Student: The target is a DUF3368 domain-containing protein from Planctomycetota.

Target sequence: MKKFQFLLLDAGPIIKLFELGIWNDFIKRCDVTISRTVANQAKHASQEFEDIRIDLKPYEKQDLIRIVDVELSIVKTFYDKFDLLYEVIIHPGEKETLAFLCDSSESWQVCAADGAVFRVLGLLGKSGQGISLEEVLKEIGLSRKLEWKYSKRFREKWTHQGQIDSIQNQGQQ

Starting minibinder: NLERKVAQLERAISQVLREIARLQRAIANAGDDDIEELYNELEDDQEELALIVAAYFEYKRRLKEEQRRSGGRQ

This is the structural model for those sequences.
Amino acid sequence: MKKFQFLLLDAGPIIKLFELGIWNDFIKRCDVTISRTVANQAKHASQEFEDIRIDLKPYEKQDLIRIVDVELSIVKTFYDKFDLLYEVIIHPGEKETLAFLCDSSESWQVCAADGAVFRVLGLLGKSGQGISLEEVLKEIGLSRKLEWKYSKRFREKWTHQGQIDSIQNQGQQ
Amino acid sequence: NLERKVAQLERAISQVLREIARLQRAIANAGDDDIEELYNELEDDQEELALIVAAYFEYKRRLKEEQRRSGGRQ
């Protein structure tokens, strides 16, 4: 039985899983969902590396992963509520992923390597819906030594900052 | 209002710079076991600062252009 039935991956973790050579093992153990924008970002970013090529379409065609589209109106409505600082720090693919998570009735988790994602979750009282790549890999038995931005401590730091922002009535307008 | 947006970014820059200064002091006093994490946190804040500063200069450029189009010299 696969762990994590409602797991969204951001581009950073996707790229890292390919770099580590464990992408195929990972998707056998997790039900992975990825936004179309994030899938395109991972493909584009991989073109800067000669020994890594990322194309997620074959995996989608084989029903090994799920790629979703998010209506632009949903993304816009979600992000109209944030202040300028949050608008500046959130990357485009992250906007789509977070909007999908917050619009859904399911209890999604997002695995990311960008502090802004965890900060938004902390701001919105959704701290339990963020998860680091370190934590996912430990749970599924594929632990690896990872950089700081993939660590549990990185997730905790930025989630906490979002919680502080909320208490101080910052982040939303 | 471009002036308000520039002021918001100036405040955000000041906040991040204060945090960077706090981290630099902590690094100066850190033992070997703690210092790697502090450098990681410093890098995080420096990356955040770069994003905010880039936005600041863009909004300042737009404000200068708006003032020129309105025929206003200060």

Tutor: Every structure and outcome here is a computed prediction, with no lab measurement behind it.

Student: The binder's N40, in helix 2, rests against the target's W148. What is the predicted verdict on N40Q?

Tutor: Neutral. Glutamine keeps that contact, so a slightly longer amide seems to fit equally well. The starting design stays.

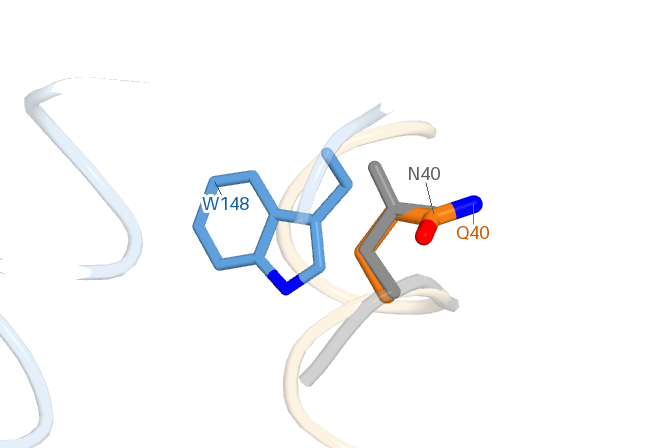
N40Q beside the target's W148, with the old side chain gray, the new one orange and target residues blue. In every panel, a dashed line is a polar contact in that particular model; some don't hold up in repeat predictions, and the text doesn't count them.

Student: In helix 2, E37 touches the target's W148 and pairs with R153, N40 touches W148, D45 pairs with K157, and Y59 meets L84. Does E37A/N40T/D45E/Y59A raise, lower or preserve predicted binding?

Tutor: It lowers it sharply, leaving no reliable pose. Losing a salt bridge and an aromatic ring may both matter, but the substitutions can't be judged separately.

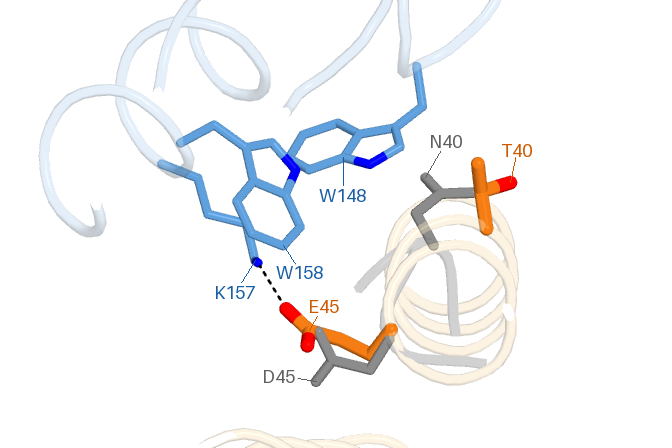
D45E and N40T with the target's W148, K157 and W158.

Student: L9, in helix 1, lies against the target's L84. Does L9A do anything to predicted binding?

Tutor: Yes, it weakens it greatly, and the binder's placement becomes uncertain. Alanine is probably too short to maintain the hydrophobic contact.

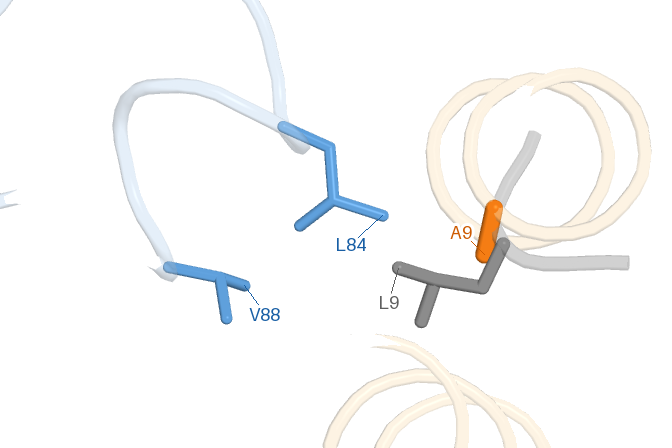
L9A with the target's L84 and V88.

Student: D44, in helix 2, hydrogen-bonds to the target's W148 and W158, nestles against F154 and W158, and forms a salt bridge with K157. How would you summarise the consequence of D44V?

Tutor: Greatly reduced predicted binding, with no dependable pose. Despite the aromatic surroundings, this site seems to need polarity: valine cannot accept hydrogen bonds from the tryptophan NH groups.

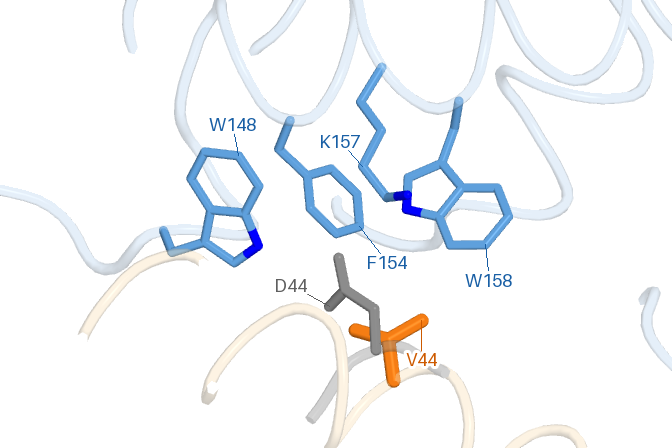
D44V with the target's W148, F154, K157 and W158.

Student: In helix 1, Q8 grazes the target's L84 and Q15 grazes Q170. In helix 2, D44 bonds to the tryptophans and E48 pairs with the target's R119. Verdict on Q8R/Q15R/D44E/E48D?

Tutor: Predicted to be highly detrimental, with no convincing complex. Both acids keep their charge but change length, which could misalign them, though the new arginines may be responsible instead.

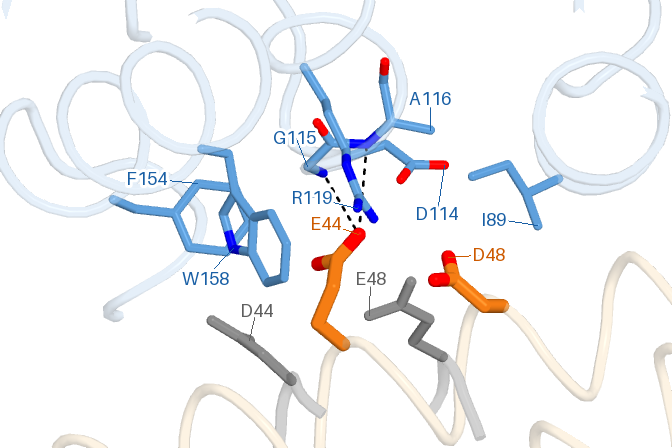
D44E and E48D among target residues including R119, F154 and W158.

Student: Take Q8 alone, with its light touch on the target's L84. Does Q8T raise, lower or preserve predicted binding?

Tutor: It raises it. Threonine settles against the target's D83, perhaps because a compact, branched side chain fits beside that loop. This becomes the best design so far.

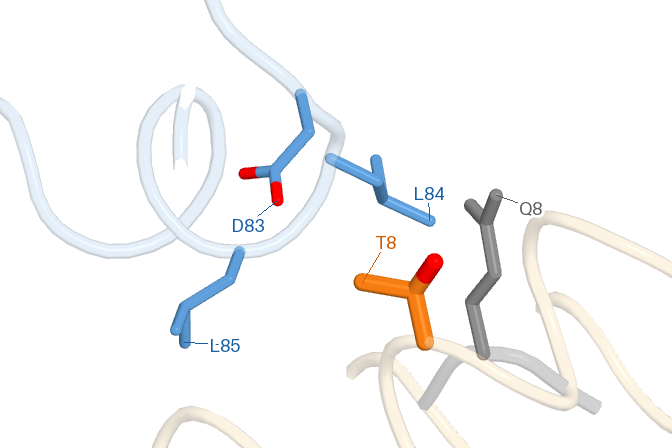
Q8T with the target's D83, L84 and L85.

Student: In that design, L9 meets the target's L84, D44 bonds to the tryptophans, D45 pairs with K157, and L51, in helix 2, brushes V88. Does L9Y/D44S/D45G/L51I affect binding?

Tutor: Yes, it is predicted to weaken it severely, and no trustworthy pose emerges. Two carboxylates disappear, glycine can loosen a helix, and tyrosine may crowd the interface. Any of these could contribute.

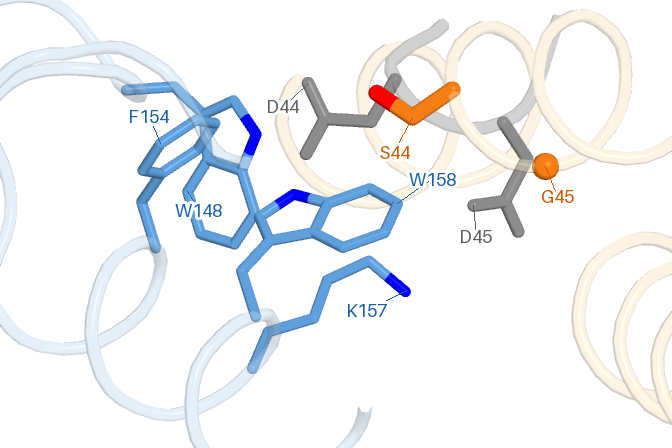
D44S and D45G with the target's W148, F154, K157 and W158.

Student: K5, in helix 1, leans on the target's L84. In helix 2, N40 touches W148, D45 pairs with K157, and A55 meets V88. What is the consequence of K5M/N40M/D45Y/A55V?

Tutor: Much reduced predicted binding. M5, M40 and V55 keep their partners, while Y45 trades the salt bridge for a hydrogen bond to K157 and contact with K157 and W158. Elsewhere, the binder's D44 loses its F154 contact and W158 hydrogen bond, E41 loses a backbone hydrogen bond to K157, and R22 sits near that like-charged lysine. The added bulk may shift the binder, though no single substitution can be blamed.

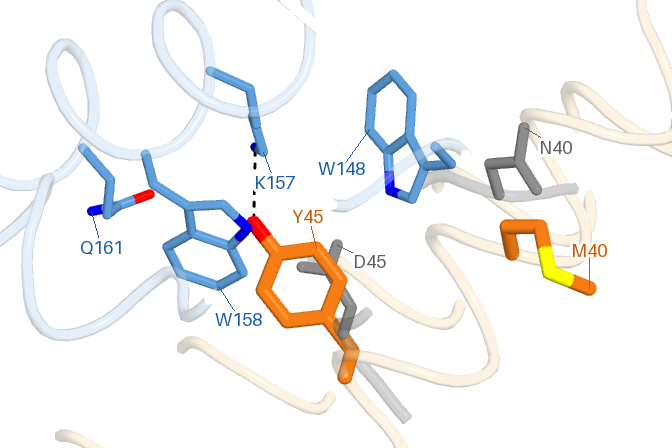
D45Y and N40M with the target's W148, K157, W158 and Q161.

Student: Back at D44, which engages the target's W148, F154, K157 and W158, what is the verdict on D44T?

Tutor: Strongly detrimental in the prediction. Threonine hydrogen-bonds to W148 and touches W158, but loses the W158 hydrogen bond and the F154 and K157 contacts. The binder's E41 also loses its backbone bond to K157, although E37 gains packing against R153. A hydroxyl apparently cannot replace a carboxylate that bridges both tryptophans. The best design so far is unchanged.

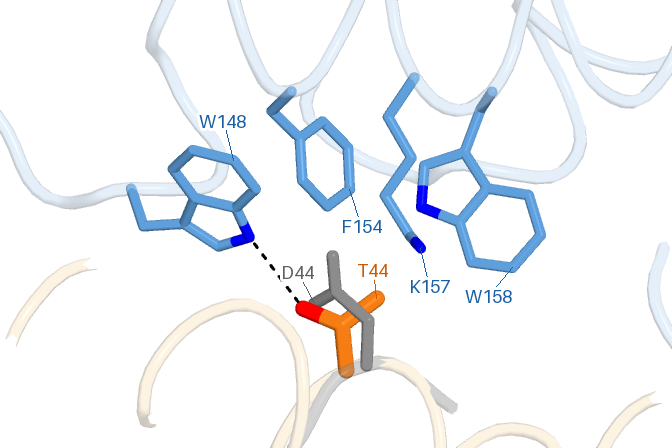
D44T with the target's W148, F154, K157 and W158.

Student: T8 sits against the target's D83. Does T8S raise, lower or preserve predicted binding?

Tutor: It lowers it. Serine only skims L84, while the binder's A12 loses contact with the target's L85, and E41 loses its W148 contact and backbone bond to K157. Threonine's methyl group probably helps seat the binder, so T8 stays.

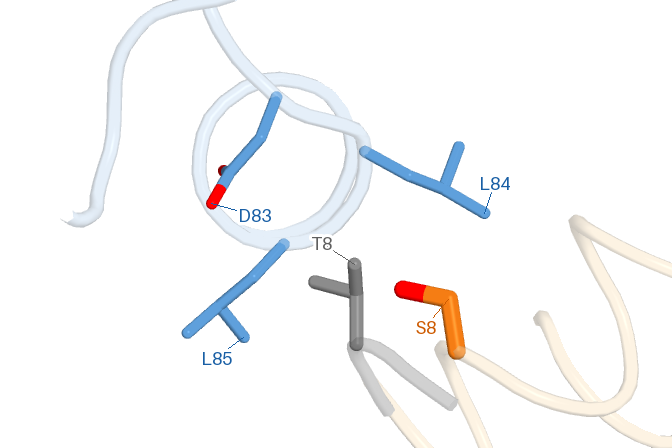
T8S with the target's D83, L84 and L85.

Student: Y59, in helix 2, lies against the target's L84. Does Y59W make any difference?

Tutor: Yes, it strengthens predicted binding. Tryptophan keeps the same partner, and the binder's E37 gains packing against the target's R153. The broader ring may cover the leucine better. Y59W joins Q8T in the best design so far.

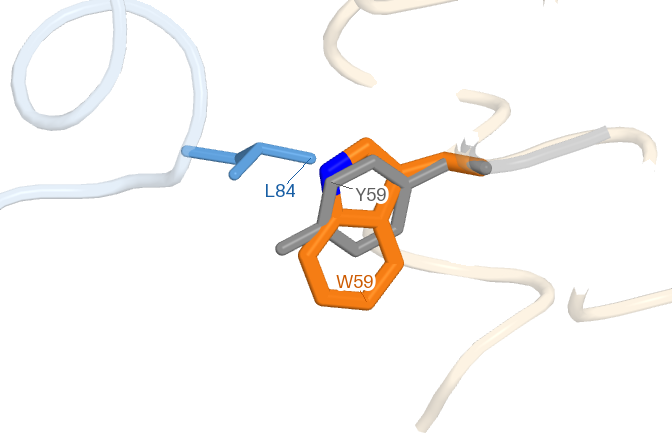
Y59W beside the target's L84.

Student: L51 now contacts the target's V88 and I89. How would you summarise L51I?

Tutor: Essentially unaltered predicted binding. Isoleucine only brushes V88, so the fuller contact seems dispensable. L51 is kept.

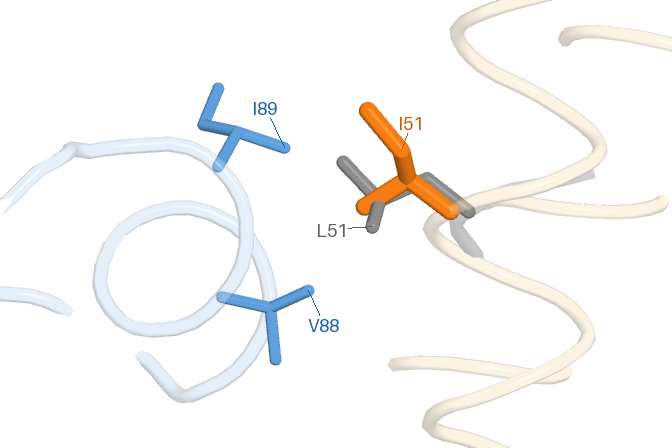
L51I with the target's V88 and I89.

Student: K5 rests on the target's L84. Verdict on K5D?

Tutor: Predicted to be detrimental, so K5 stays. Aspartate still touches L84, so the contacts don't explain the loss. Its shorter chain, or its negative charge near the target's D83, might.

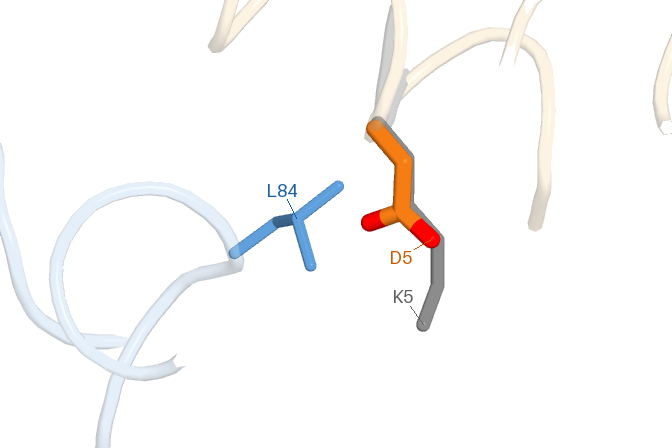
K5D beside the target's L84.

Student: L9 meets the target's L84, E37 engages W148 and R153, D44 bonds to both tryptophans, and E48 pairs with R119 and touches W158. Does L9A/E37Q/D44K/E48F raise, lower or preserve predicted binding?

Tutor: It lowers it drastically, with no credible pose. L9A alone was already very damaging in the starting design, and lysine at 44 cannot accept the tryptophans' hydrogen bonds. That leaves the effects of E37Q and E48F unclear.

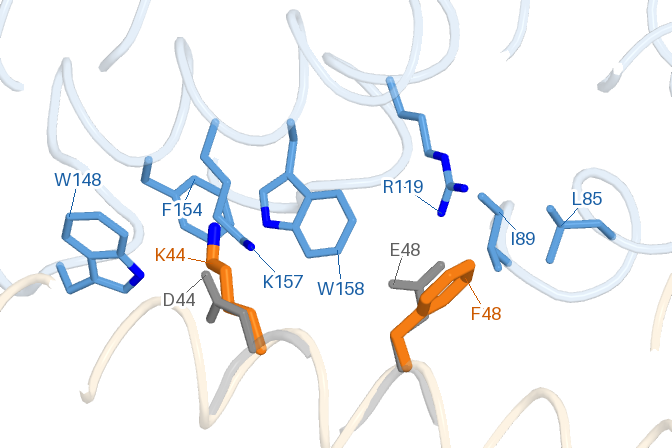
D44K and E48F laid onto the earlier design's pose, with target residues including R119, W148, F154 and W158.

Student: R4, in helix 1, grazes the target's Q173. In helix 2, E41 touches W148 and K157, E48 engages R119 and W158, and I52 meets L85. Does R4K/E41Q/E48L/I52V change binding?

Tutor: Yes, it is predicted to strengthen it, and all four are carried forward. K4 has no lasting target contact, Q41 keeps its partners, and V52 only skims L85. L48 gives up the R119 salt bridge but still lies against W158, and the binder's Q15 gains a hydrogen bond to the target's Q170. Leucine may suit the tryptophan's nonpolar face, but no substitution can claim the gain alone.

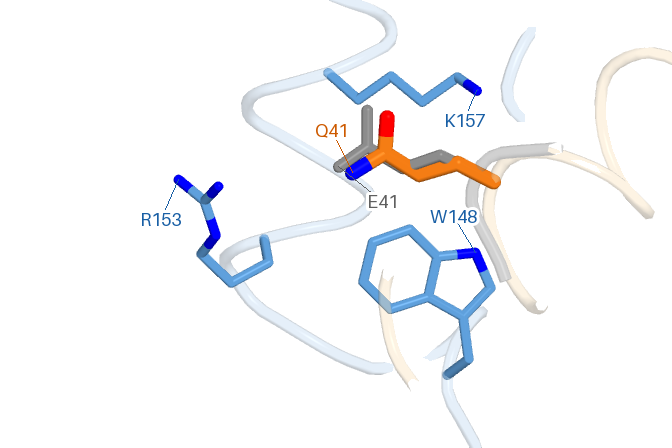
E41Q with the target's W148, R153 and K157.

Student: Which design is best overall?

Tutor: That last variant, which is R4K/Q8T/E41Q/E48L/I52V/Y59W relative to the start. It is predicted to bind far better, with a confidently modelled interface.

Final sequence: NLEKKVATLERAISQVLREIARLQRAIANAGDDDIEELYNQLEDDQELLALVVAAYFEWKRRLKEEQRRSGGRQ

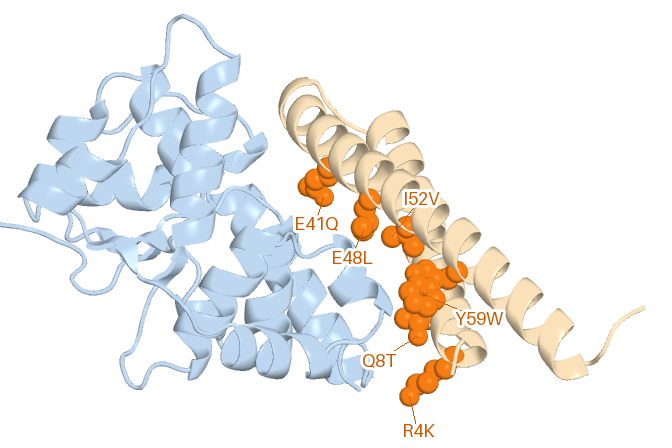
The final complex, with the target pale blue, the binder pale orange and side chains that differ from the start as orange spheres.

Student: What does this target want from a binder?

Tutor: The predictions favor covering two patches. Around the target's L84, they favor leucine at binder position 9, tryptophan at 59, lysine over aspartate at 5, and threonine at 8 against D83. The binder's A12, L51 and A55 extend that surface over the target's L85, V88 and I89.

At the aromatic patch, they favor aspartate at binder position 44, hydrogen-bonded to the target's W148 and W158. The binder's E37 and D45 pair with the target's R153 and K157, though neither is tested alone. Position 40 takes either amide, 51 takes leucine or isoleucine, and the best design does without acids at 41 and 48.

The things to avoid are shrinking the binder's L9 to alanine, removing T8's methyl group and replacing D44, since every variant that changes that aspartate is predicted to bind far worse.